# Editing a minibinder against ribonuclease VapC

We begin with a 66-residue minibinder that lays its first and third helices against its target, ribonuclease VapC.

The target: MFIIETDVIYAVMKREDPLKSRARLILRKARKLYCSSATLVEVLSVLKALGEFESIAPKIGVLGNLPNIGFLPVTPEIADKAARIHLKKQLTFFDSFYAATALALDATLVSSDTAFEGVPGLKYMPISEYVSEVLGESIT

The starting design: MNPDEVMLDAVIFLFQSEKDASDEHIEEAKAYIEVFKNYPRFKIVVDTLKEHLKTLKRLVKEAKAQ

Predicted structure:
């Protein structure tokens, strides 16, 4: 079970993100991926801070129609685990939810952010490794 | 055309910057609407594409004004 987090979703949404080609390849080729619903909150929060909320709010719901992505709820148990990760200063606020979700489900978190390597018990895979080893695709 | 096969492309299209809106973007929006319009499970997608098309038409008209 593989969980993507906000960096993959955001890379697809932004024109000039350096992860853009890898994120598109992942979403096109992966059979099934999961994403925390907290990703949707983080994306909307970032866009609100940038003054872009009104342009994106009417469009965010289409992400639910992506055929190979399941959006996972933030349960009370996941939120408790995320809060503990964040209190220990292991991860930033939203990243703590992504790690907590992966830990709760014994899933592998796919991300460009190496901060996840330091979280005890977390299965972490860099995006480049996921593309080459799981999808069998060239990174270039 | 299978709408599931083009859904990622439709998402990418919808989230592109509107800075350089063009007649080609208008035609692309119309083409996506044709793909999804007869599938009730894609109602959100069709509604979103229609609002985007309206925005694109306005921006292209404004860019052509002198």
């Amino acid at each position: 079970m593989f969980i993507i987090e906000t960096d993959v979703i955001y890379a697809v949404m932004k024109r000039e993100d350096p992860l853009k080609s890898r994120a598109r390849l992942i979403l096109r080729k992966a059979r099934k991926l999961y994403c925390s619903s907290a990703t949707l909150v983080e994306v909307l929060s970032v866009l609100k801070a940038l003054g872009e909320f009104e342009s994106i709010a009417p469009k965010i719901g289409v992400l639910g129609n992506l055929p190979n992505i399941g959006f996972l709820p933030v349960t009370p148990e996941i939120a408790d685990k995320a809060a503990r990760i964040h209190l220990k200063k292991q991860l930033t606020f939203f990243d703590s939810f992504y790690a907590a979700t992966a830990l709760a489900l014994d899933a592998t978190l796919v991300s460009s952010d190496t901060a996840f390597e330091g979280v005890p018990g977390l299965k972490y895979m860099p995006i480049s490794e996921y593309v080459s080893e799981v999808l069998g695709e060239s990174i270039t | 055309m299978n709408p599931d096969e083009v859904m990622l492309d439709a998402v990418i299209f919808l989230f592109q910057s509107e800075k350089d809106a063009s007649d080609e973007h208008i035609e692309e929006a119309k083409a996506y609407i044709e793909v999804f319009k007869n599938y009730p499970r894609f109602k959100i997608v069709v509604d979103t594409l229609k609002e985007h098309l309206k925005t694109l038409k306005r921006l292209v008209k404004e860019a052509k004004a002198q």

Binder helix 1 supplies a hydrophobic stripe: M7, L8 and V11 gather around target L66, while F15 sits among target M13, I56, K59, V62 and L63. From helix 3, binder V45 rests on target V62 and N65. Around this core, binder D9, E18 and D20 form salt bridges with target R28, K59 and R15, respectively.

All structures and effects on binding here are computed, not measured. Each variant edits the binder that ranks highest so far, the running best.

## V45Y

Basically, V45Y pushes predicted binding sharply downward. The helix 3 valine fits against target V62 and N65, whereas tyrosine only grazes them, and binder D4, M7 and L8 each lose a contact. The ring is probably too bulky to let both helices settle. We keep valine.

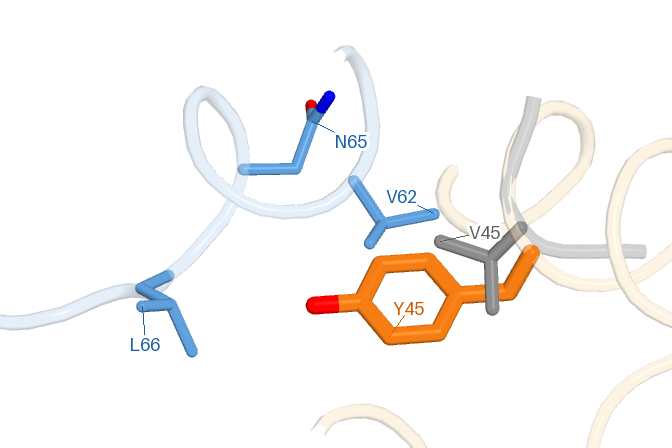
V45Y, with the old side chain in gray, the new one in orange, and target V62, N65 and L66 in blue. In every panel, a dashed line is a polar contact in that particular model; some don't hold up in repeat predictions, and the text doesn't count them.

## E18R

There is reason to expect that E18R makes binding neither stronger nor weaker. This loop position gives up its salt bridge with target K59, and arginine finds no lasting partner. The bridge seems dispensable, but with no gain, E18 stays.

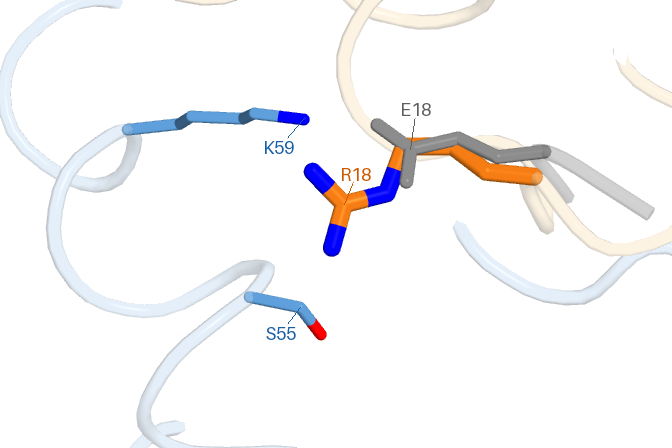
E18R beside target S55 and K59.

## L8A

L8A likely makes the binder neither tighter nor looser in the prediction. On helix 1, alanine still touches target L27 and R28 but no longer reaches target L66. New contacts, from binder V11 to target V62 and binder K19 to target R15, may compensate. We stay with the starting design.

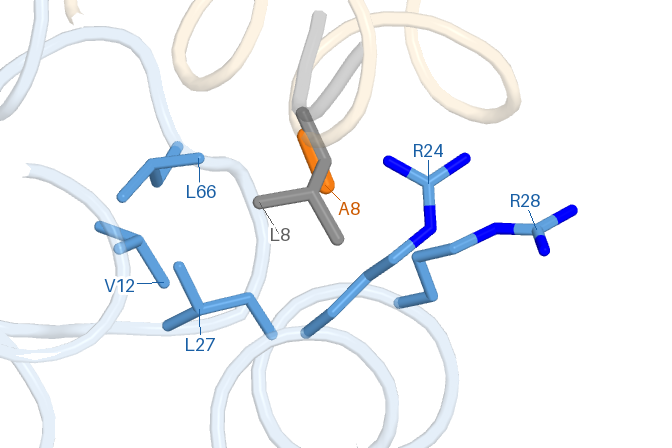
L8A with target L27, R28 and L66.

## L8F/D9E/R41K

L8F/D9E/R41K is expected to weaken binding. On helix 1, phenylalanine trades target L66 for target R24, while glutamate preserves the salt bridge to target R28. The loop lysine retains the backbone hydrogen bond to target N65. With so much conserved, the contacts leave the loss unexplained, and we carry nothing forward.

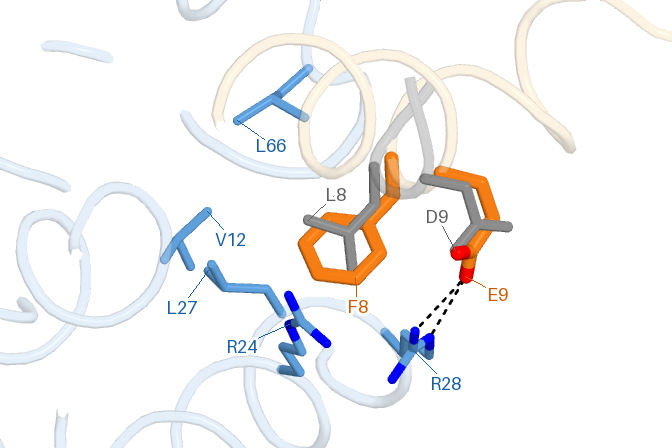
L8F and D9E near target R24, L27, R28 and L66.

## L14I/F15Y/I44V

With L14I/F15Y/I44V in place, the target is predicted to be engaged worse than by the running best. On helix 1, isoleucine keeps the backbone hydrogen bond to target K59 but leaves target V62. Tyrosine keeps the old ring's neighbors and adds a hydrogen bond to the target K59 backbone.

On helix 3, valine rests on target G61 and V62, which I44 only brushed. Yet binder D4, M7 and L8 lose contacts at target L66 and P67, perhaps outweighing these gains. We set the variant aside.

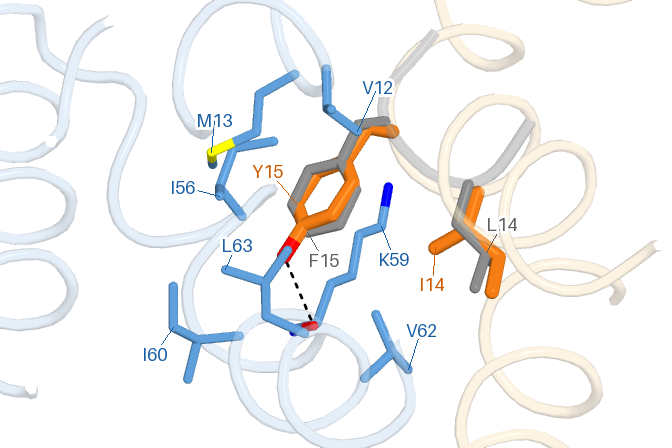
F15Y and L14I among target M13, I56, K59, V62 and L63.

## K57E

The K57E variant is a keeper, predicted to bind the target better. Neither lysine nor glutamate makes steady contact from this helix 3 position, so the contacts offer no explanation. A more negative binder may suit a target face rich in lysine and arginine. This becomes the running best.

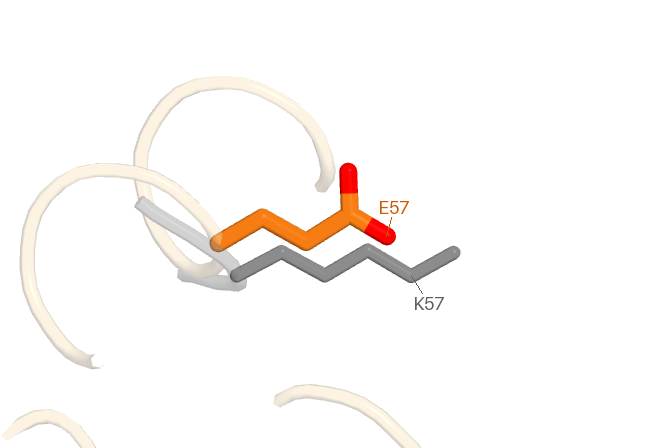
K57E, with no target residue close enough to draw.

## R41M

Basically, R41M pushes modelled binding downward. The loop loses its backbone hydrogen bond to target N65, and neighboring binder F42 slips off that residue too. Binder M7 and I44 also lose contacts, suggesting that a side chain can matter by positioning its surroundings. Arginine stays.

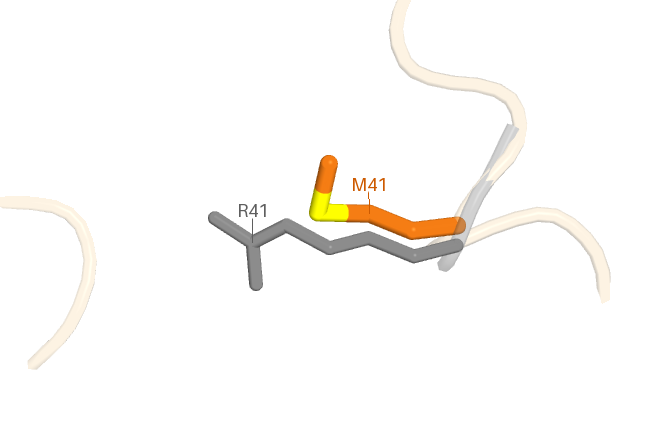
R41M, with no target residue within drawing distance.

## V11I/F42M/V45F

There is reason to expect that V11I/F42M/V45F makes binding much weaker. Isoleucine on helix 1 reaches target V62 as well as L66. But the loop methionine only skims target N65, the helix 3 phenylalanine loses it, and binder R41 no longer hydrogen-bonds to it. This recalls V45Y, although the ring is not isolated here. We discard all three edits.

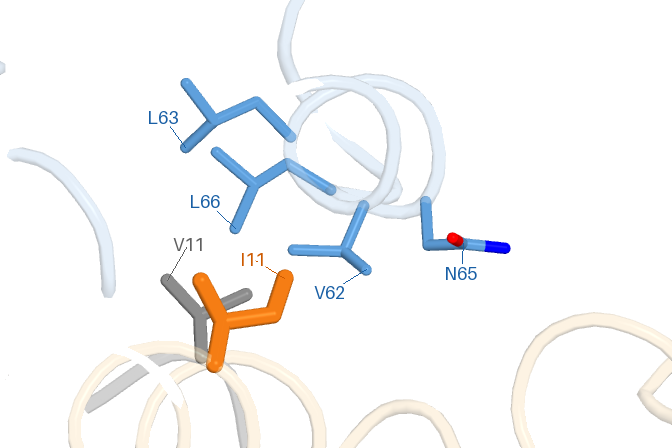
V11I facing target V62, L63, N65 and L66.

## S22N

S22N likely leaves predicted binding neither tighter nor looser than the running best's. One small polar loop residue replaces another, and neither holds on to the target. We retain serine.

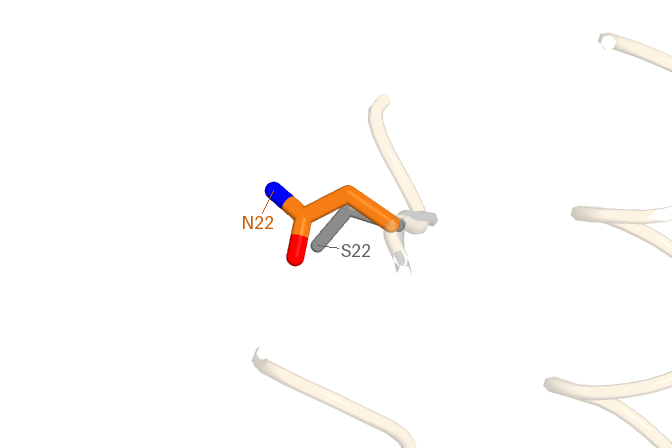
S22N, with no target residue near enough to show.

## L8E/I12Y/H52W

L8E/I12Y/H52W is expected to weaken binding greatly. On helix 1, glutamate loses target L66 and puts a charge beside hydrophobic target L27, while tyrosine adds a hydrogen bond to the target R24 backbone. On helix 3, tryptophan leans on target K59 without histidine's hydrogen bond, and binder E18 loses its bridge to that lysine. Several of these changes could contribute, and the running best stands.

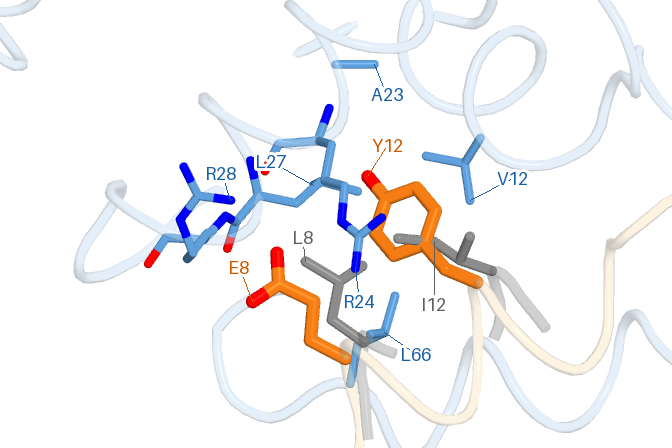
L8E and I12Y with target V12, R24, L27, R28 and L66.

## E18N/F42Y/I44G

With E18N/F42Y/I44G in place, computed engagement is worse than for the running best. In the loops, asparagine gives up the salt bridge to target K59, and tyrosine scarcely reaches target N65. Glycine removes the side chain that touched target G61 and may loosen helix 3. Since E18R was tolerated, suspicion falls more on the other two edits. None is kept.

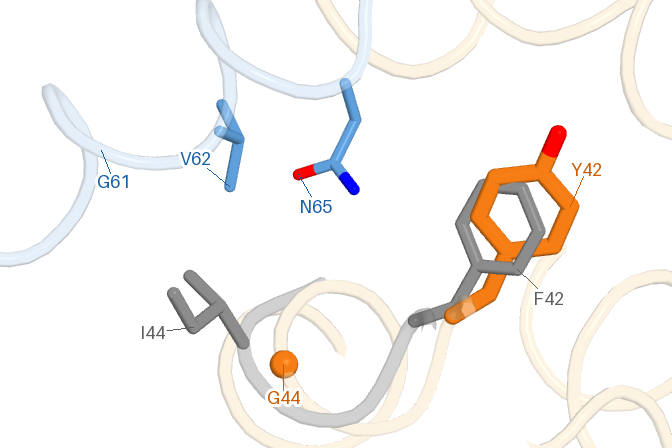
I44G and F42Y near target G61, V62 and N65.

## M7L/E18W/V45F

The M7L/E18W/V45F variant is one to drop, predicted to bind far worse. It alters the helix 1 methionine spanning target N65, L66 and P67, the loop partner of target K59, and the helix 3 valine on target V62. No reliable placement emerges, so we cannot read new contacts, though a ring at position 45 again accompanies a large loss.

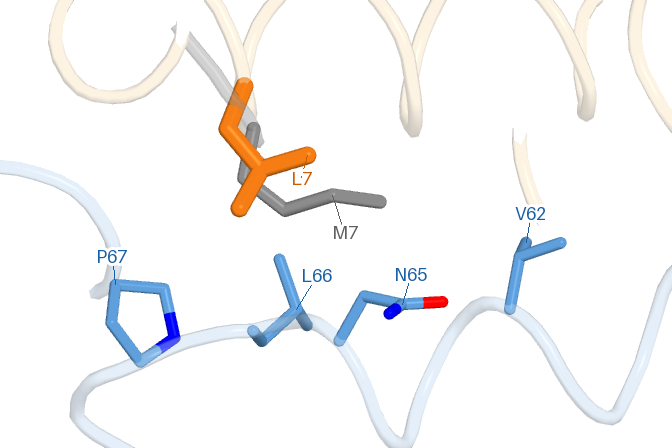
M7L with target V62, N65, L66 and P67.

## V11L/E18K/R41M

Basically, V11L/E18K/R41M pushes predicted binding far downward. Leucine on helix 1 spreads from target L66 onto target V62 and L63, and the loop lysine replaces a salt bridge with a like charge near target K59. R41M was unfavorable alone, although here its backbone hydrogen bond survives. Crowding and repulsion may add to that cost, and we keep the running best.

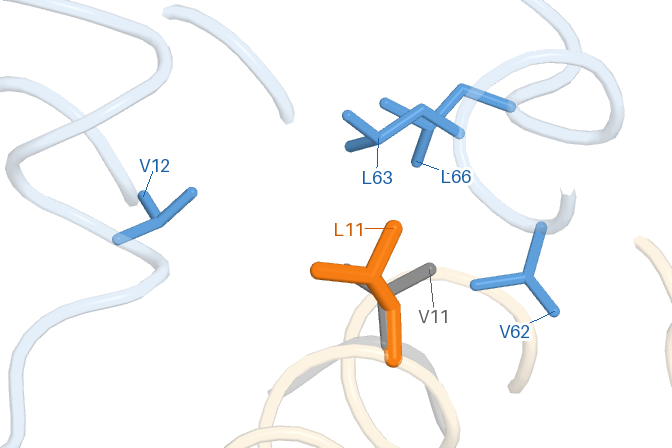
V11L beside target V12, V62, L63 and L66.

## M7S/I12Q/F15W

There is reason to expect that M7S/I12Q/F15W, all on helix 1, makes binding far weaker. Serine surrenders most of methionine's contact with target N65, L66 and P67. Glutamine hydrogen-bonds to target R24 and the target V12 backbone. Tryptophan reaches target V43 and L47 but leaves target K59 and V62. The helix may be shifting at the expense of its early turns, and we pass on these edits.

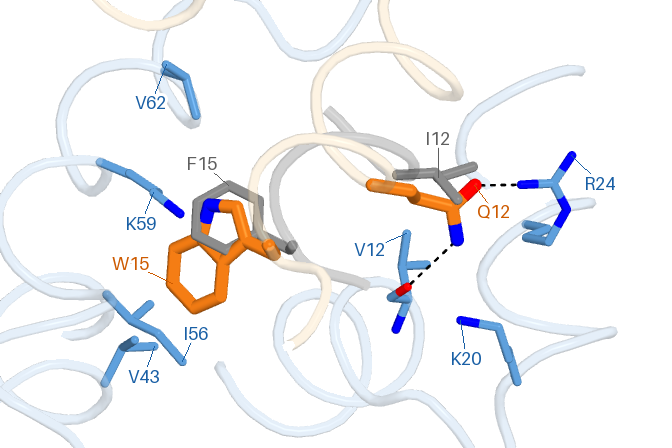
F15W and I12Q among target V12, R24, V43, I56, K59 and V62.

## V11W/L14W/E18F

V11W/L14W/E18F likely makes a far looser binder, as modelled. Large rings replace helix 1 residues that touched target L66 and V62, along with the loop glutamate paired with target K59. Overcrowding is plausible, but the complex is too uncertain to interpret. The running best is unchanged.

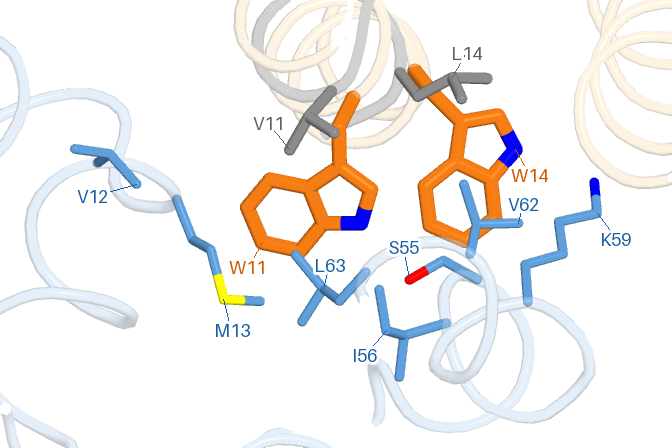
V11W and L14W with target M13, I56, K59, V62 and L63.

## V11A/Q16N/K37E

V11A/Q16N/K37E is expected to improve binding. On helix 1, alanine gives up target L66 and only brushes target V62. Asparagine hydrogen-bonds to target K20 and the target M13 backbone, where glutamine had no steady partner. Position 37 on helix 2 remains out of contact but turns negative.

Nearby, binder K19 now touches target R15, and binder D20 regains the bridge to it seen at the start, while binder F15 loses target V62. The new hydrogen bonds are an attractive explanation, but no edit is isolated. We carry all three forward.

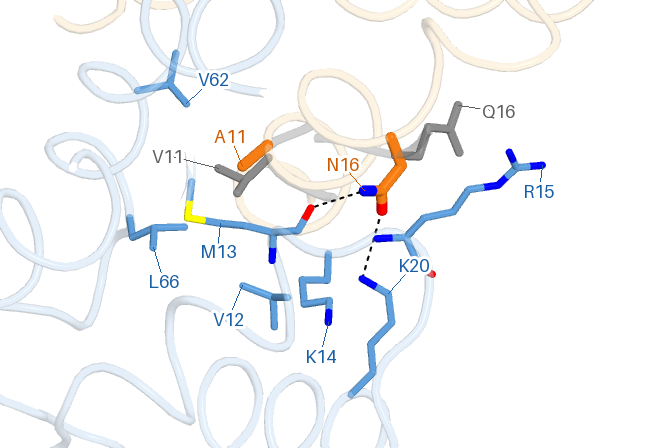
Q16N and V11A with target M13, R15, K20, V62 and L66.

## V11A/Q16N/K37E/K57E together

The best design overall combines these four edits and is predicted to bind better than the start, with a confidently modelled interface.

Its sequence: MNPDEVMLDAAIFLFNSEKDASDEHIEEAKAYIEVFENYPRFKIVVDTLKEHLKTLERLVKEAKAQ

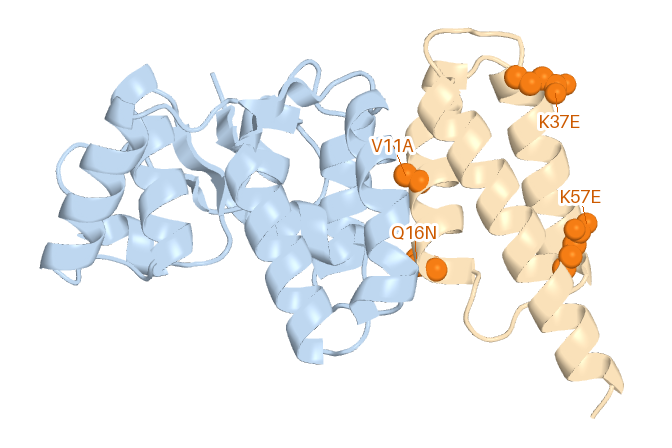
The whole final complex, with the target in pale blue, the binder in pale orange, and side chains that differ from the start as orange spheres.

So what does this target want? The predictions favor a hydrophobic helix 1 face, with binder M7 and L8 at target L66, binder L14 on target V62, and binder F15 against target M13, I56 and L63. Position 8 also tolerates alanine. Alongside, they favor compact V45 on helix 3 and an R41/F42 loop held against target N65.

At the rim, the favored design offers polar and acidic partners: binder D9 for target R24 and R28, binder N16 for target K20, binder D20 for target R15, and binder H52 for target K59. Binder E18 appears replaceable. Away from the interface, glutamate is favored at position 57, and possibly at 37.

The predictions argue against a ring at binder position 45 and methionine at 41. Enlarging position 11 also looks risky, though that evidence comes only from combined edits. Extra contacts alone are a poor guide: several variants gain them and are still predicted to bind worse.